A binder for this site has to cover exposed hydrophobic side chains while accommodating the lysines and arginines that lie among them. Nonpolar groups gain from being shielded from water, whereas charged groups pay for it unless they find a partner. The target is the large ribosomal subunit protein uL23 from Candidatus Moranbacteria, and the binder is an 85-residue minibinder. Nothing here has been measured: all structures and outcomes are computed predictions.

Target sequence: MKESPLATRVLSRPRVTEKAYALNALNQYVFVVAKTATKKSVKRAVEEAYAVAVEKVRIIRLPAKKRVFGKNTGSKSAIKKAIISVAKGQTIELFKGGM

Starting binder sequence: SVLAEFIAALIIFLDDDYEDGMRQFIREHIDDLPEKYREDARRVRTLRDFKRFILMIAEDEGDEKRAAVLRRIFKLDEEEDHHHQ

Structure prediction before any mutation:
């Protein structure tokens, strides 16, 4: 990801997993985004940071969870994620590699 | 494609184990699905149901690329999901 003030504020680095790499074949990418992020701000941030055309953004809101066994106690904070559809023939370079 | 977007959503809900979020997502986006799958979508209640539902669509449409991606995702999820099973 190129350094971009908007991207730094709006996008967390994607959590790179093997499941996430499987999505790349379908032109779909998932980012954790700021609580204040909107479809417009996410689209702009991704396009600036990665120089791709974003065709669609879906926002997924994951409300706080109260109980999660096997982890530290308390509540899990609400998380906002974005599903990003990129134009065909373009890819987002994921920094951690692995194919 | 709507199917690819639903696959991305599946991964989000598998990673966070969010069945309530999954059901809400399906309800909110059911009209994006082809009509012939909407009744089946309404019957999805668990993450396992969601996996089966999406794979069924990919196979019914003959979409071997998306079906292969789903099978890889399911295999990877089985390898990573030891603390909830």

One side of the target site is helical and includes K19, A22, L23 and L26. The other is made of strands bearing V30, I60, L62 and I83, along with the basic K56, R58 and K81. The binder's helix 1 spans both sides, its helix 2 meets the strands, and its helix 5 meets the helical side. Each candidate is compared with the parent, meaning the best design so far, and every change is to the binder.

The model says F25Y leaves the interface with the target intact. In helix 2, the binder's phenylalanine lies against target R58 and I60, and tyrosine does the same. The shared ring probably does the work, with the added hydroxyl finding no evident partner. The starting design remains the parent.

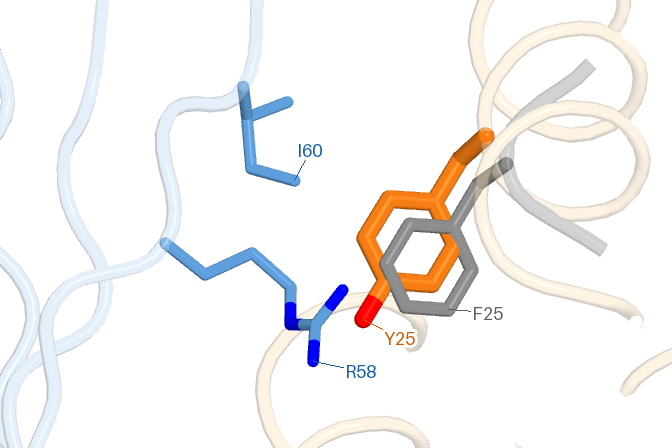
F25Y beside target R58 and I60, with the old side chain in gray, the new one in orange and target residues in blue. The close-ups each come from a single predicted structure, whose polar contacts are dashed; a bond that most other predictions lack is treated as absent in the text.

I11V is expected to strengthen the complex. This helix 1 isoleucine rests on target K19 and L23, and valine, one carbon smaller, keeps both while adding A20. Nearby, binder L14 now touches target K19, and binder D15 forms a hydrogen bond to target T17. A shorter side chain that gains neighbors suggests that the helix can settle closer to the target. I11V is carried forward in the new parent.

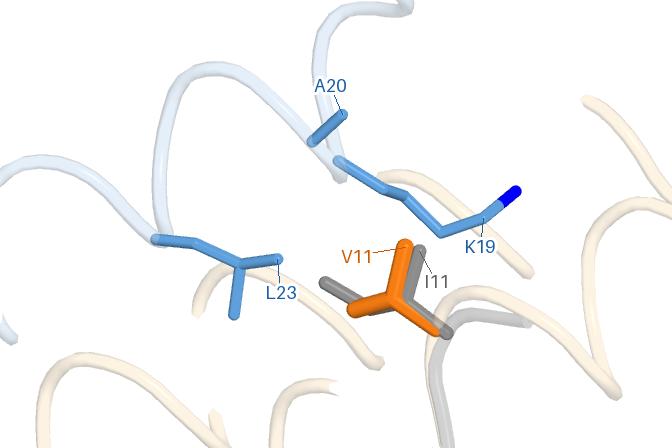
I11V with target K19, A20 and L23.

Incorporating V69R is predicted to reduce affinity sharply. The valine in helix 5 sits against target A22 and L26, whereas arginine only grazes A22 and A25. The helix 1 contacts gained with I11V also disappear. A long, charged side chain seems a poor substitute for a compact one on this nonpolar patch, and the parent keeps V69.

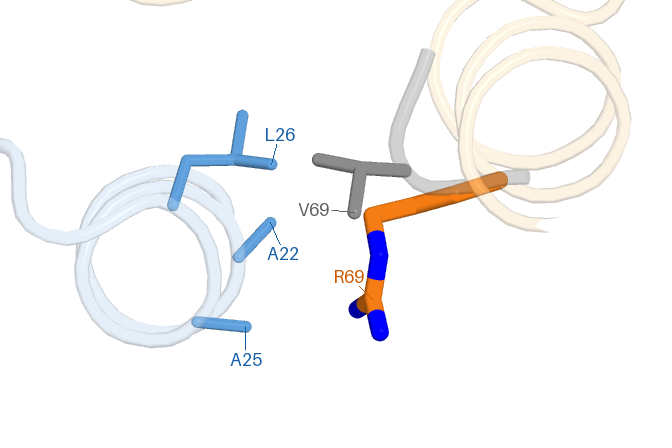
V69R with target A22, A25 and L26.

According to the model, I12V preserves the interface. From helix 1, isoleucine reaches target V30, I60, L62, K81 and I83, and valine gives up L62 and I83. The remaining hydrophobic contact is apparently enough, but the trimming that helped at the neighboring position brings no gain here. The change is not kept.

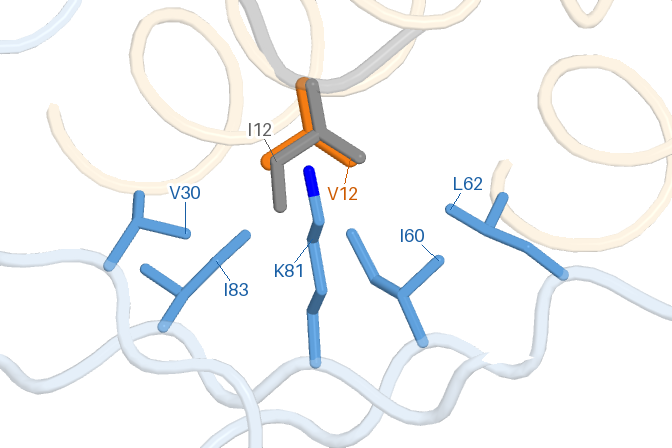
I12V with target V30, I60, L62, K81 and I83.

Note that D16A is expected to strengthen the complex. The aspartate at the end of helix 1 touches target L62 and forms a salt bridge with target K81, while alanine keeps only the L62 contact. The contacts alone do not explain the gain. One possibility is that stripping water from a carboxylate beside leucine costs more than the bridge repays; alanine also favors a helix more than aspartate does. The parent now carries I11V/D16A.

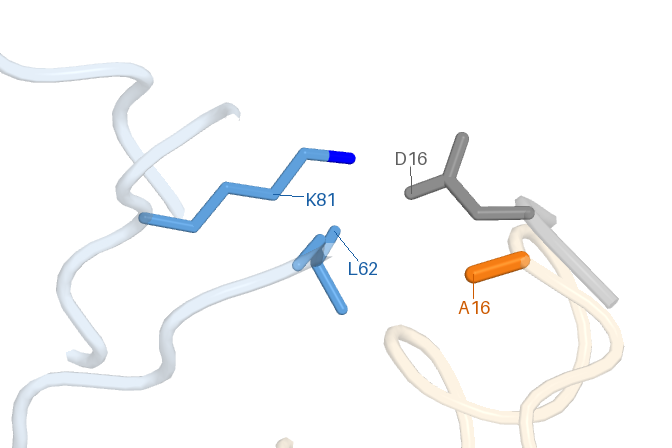
D16A with target L62 and K81.

Incorporating I12V into this new parent is predicted to make little difference to affinity. This time valine holds target V30, I60 and L62 and loses K81 and I83. The details shift with the background, but both results suggest that either branched hydrophobic residue serves on these strands. I12 stays.

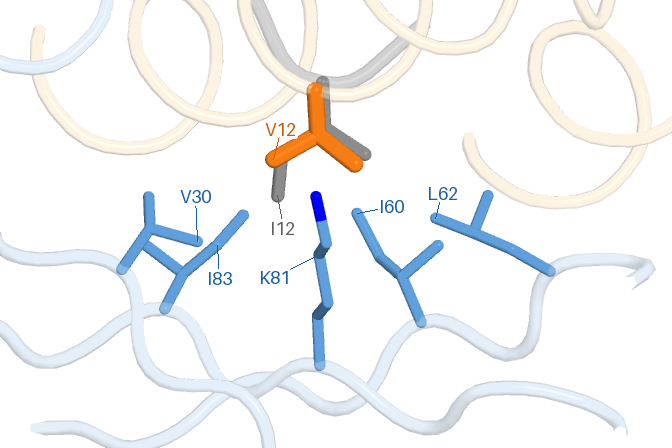
I12V with target V30, I60, L62, K81 and I83.

The model finds the interface about as good with D32E as without it. Aspartate in helix 2 pairs with target R58, and the longer glutamate pairs with target K56 as well. An extra salt bridge can be worth little when water competes for the charges and flexible side chains must be held still. The parent is unchanged.

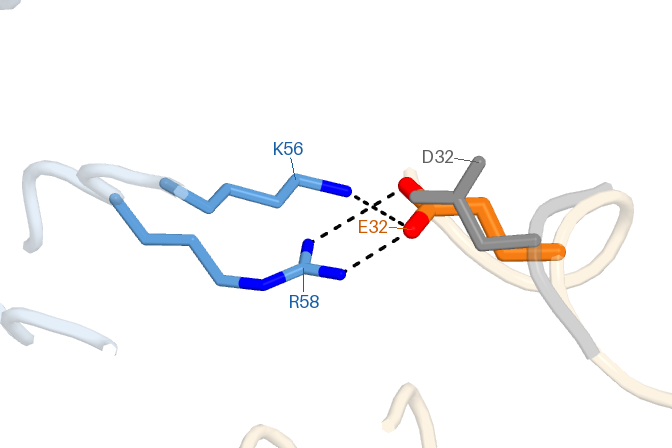
D32E with target K56 and R58.

K65A is expected to leave the complex about as stable as before. The binder's lysine in helix 5 donates a hydrogen bond to the backbone of target A25 and leans on L26. Alanine has no lasting contact with the target, so those interactions appear dispensable, perhaps because other binder residues still cover L26. With nothing gained, K65 remains.

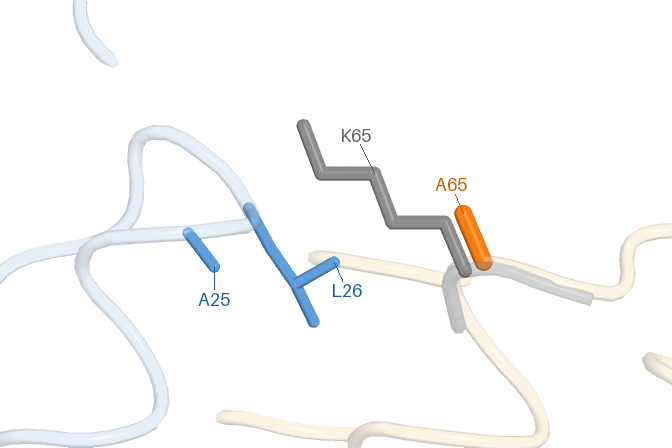
K65A with target A25 and L26.

Incorporating L76I should not alter predicted affinity appreciably. Leucine and isoleucine both rest against target E18 and K19 from helix 5. Charged side chains have nonpolar stems that can support such packing, and this spot seems indifferent to where its partner branches. The parent retains L76.

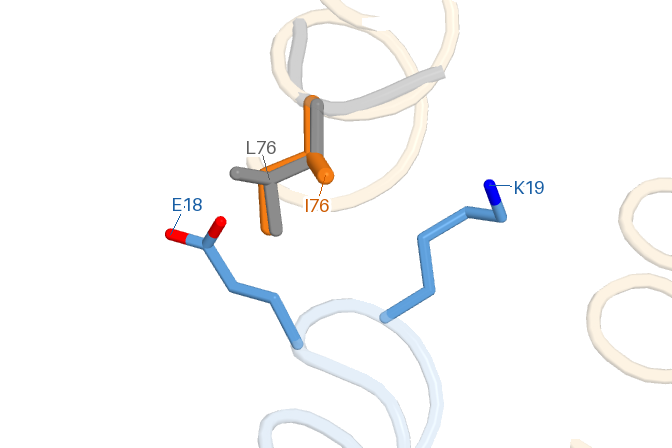
L76I with target E18 and K19.

The model says A9G weakens the interface. Alanine in helix 1 only brushes target I60 and I83, and glycine keeps just a faint contact with I83. Binder V11 also loses target A20, and binder D15 trades its hydrogen bond to target T17 for a salt bridge with target R15. So little direct contact is lost that the likelier cause is glycine's flexibility, which tends to destabilize a helix. The change is dropped.

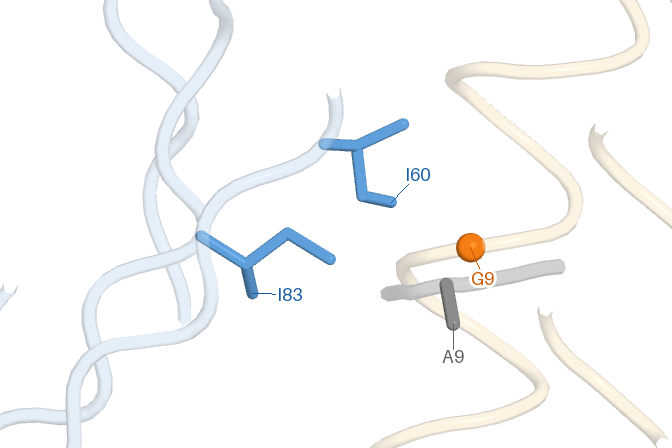
A9G with target I60 and I83.

R66L is expected to leave the complex essentially unchanged. Arginine in helix 5 lies on target L26, as does leucine, suggesting that the arginine's hydrocarbon stem already supplies what is useful. The V11 contact with target A20 and the D15 bond to target T17 vanish here too, so losing them need not mean a weaker prediction. R66 stays.

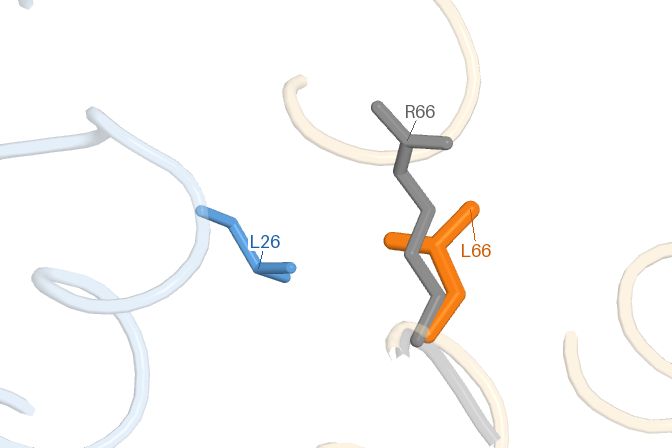
R66L with target L26.

With L14R incorporated, computed affinity is about the same. The helix 1 leucine is only just in contact with target K19, and arginine makes no steady contact at all. Small gains and losses appear elsewhere along the helix. This position is probably peripheral enough for a charge to remain in water, and the parent is retained.

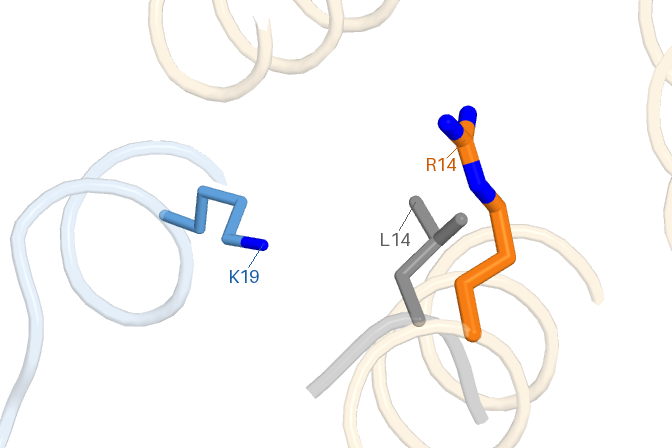
L14R with target K19.

In the model, I7Q greatly weakens the interface. Isoleucine in helix 1 covers target L26, while glutamine leaves it and touches L23 instead. This puts a polar amide against a leucine, which cannot replace the hydrogen bonds that water offers. The loss of hydrophobic cover is a plausible cause, and it echoes V69R on the same patch. The parent keeps I7.

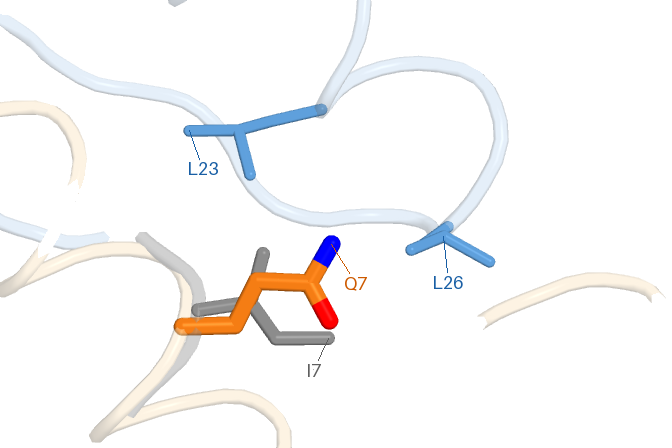
I7Q with target L23 and L26.

D77S is expected to have little effect on the complex. The helix 5 aspartate both contacts target K19 and forms a salt bridge with it, and serine offers a hydrogen bond in their place. Binder D15 and E80 also pair with this lysine in the parent, which may make any one charge expendable. The change is not adopted.

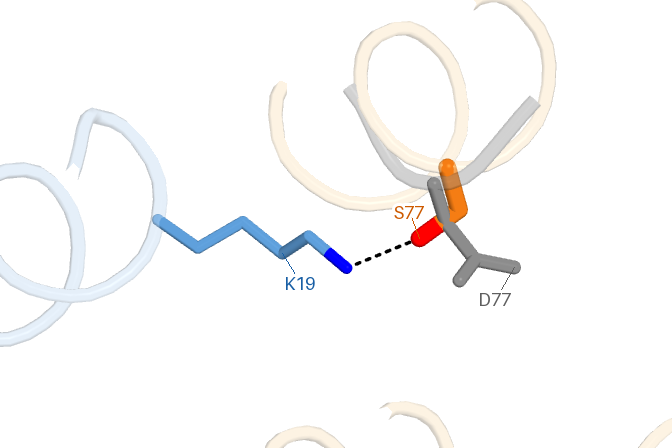
D77S with target K19.

Incorporating Y18W is predicted to keep affinity near that of the parent. Tyrosine, in the loop after helix 1, lies against target L62 and P63. The larger tryptophan ring reaches the same residues, while binder F13 loses its contact with L62. More aromatic surface seems to buy nothing here, so Y18 stays.

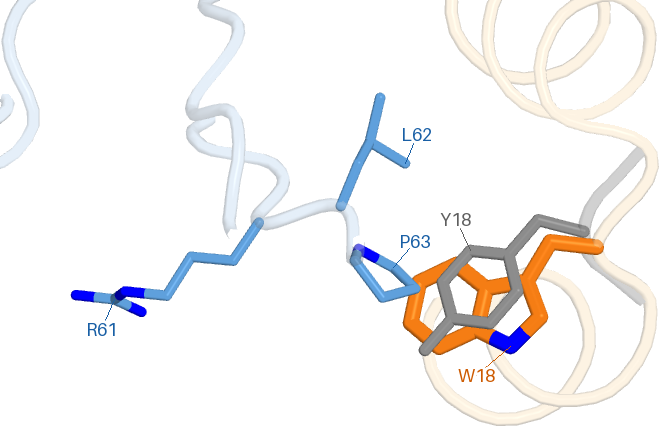
Y18W with target R61, L62 and P63.

The model says the interface holds steady with H29D. Histidine in helix 2 makes a hydrogen bond to target R58, and aspartate turns this into a salt bridge. In the parent, binder E5 and D32 already pair with that arginine, so another acid may have little to add. The parent is unchanged.

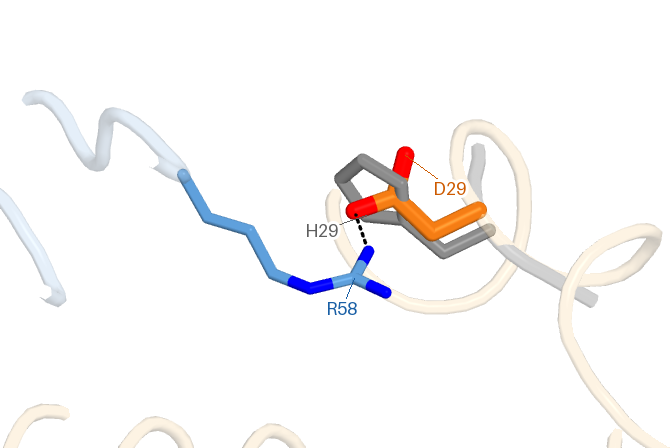
H29D with target R58.

E80R is expected to leave the stability of the complex much as it is. Glutamate in helix 5 forms a salt bridge with target K19, and arginine instead puts a positive charge near that lysine. The contacts would suggest a penalty, but none is evident. Water and the neighboring binder acids may soften the repulsion. The parent keeps E80.

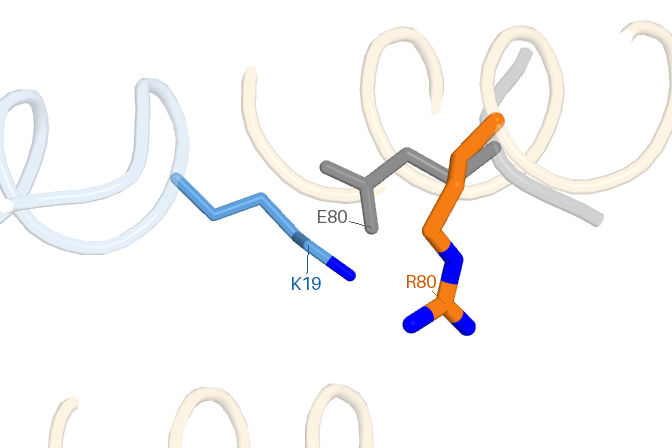
E80R with target K19.

Incorporating Y18S is predicted to leave affinity roughly where it is. Serine only skims target L62 and P63, where the loop's tyrosine made firm contact. Since both enlarging and removing the ring are tolerated, this contact probably contributes little. The change is not carried forward.

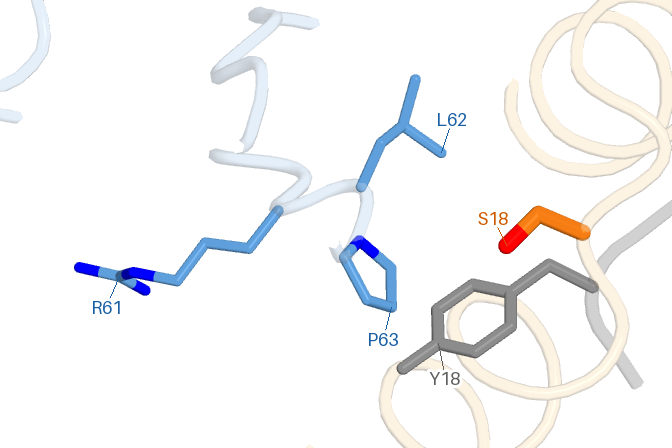
Y18S with target R61, L62 and P63.

The best design overall is the starting binder with I11V/D16A. It is predicted to be far better than the start, and its interface is modelled with confidence.

Final binder sequence: SVLAEFIAALVIFLDADYEDGMRQFIREHIDDLPEKYREDARRVRTLRDFKRFILMIAEDEGDEKRAAVLRRIFKLDEEEDHHHQ

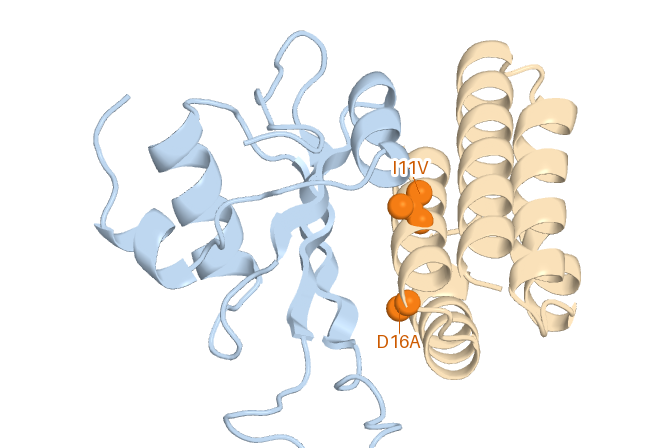
The whole final complex, with the target in pale blue, the binder in pale orange and the side chains changed by I11V/D16A as orange spheres.

The predictions favor a binder that keeps the target's nonpolar patch around A22, L23 and L26 covered with branched hydrophobic side chains. Binder I7 and V69 appear to carry this part of the interface, since glutamine at the first and arginine at the second bring the largest predicted losses. Along helix 1, the preference is for valine over isoleucine at position 11, alanine over aspartate at 16 and alanine over glycine at 9. Position 12 accepts isoleucine or valine against the target's strands. Binder A8, F13 and I73 also make contacts, but their preferences are untested.

The surrounding positions are more permissive, at least when changed one at a time. Neither adding salt bridges to target K56 or R58 nor removing one to target K19 shifts the predicted outcome much, and the ring at binder position 18 is optional. The predictions therefore favor close nonpolar fit on a stable helix over extra charge pairs, and argue against polar or charged groups on the L26 patch, glycine at position 9 and aspartate beside target L62.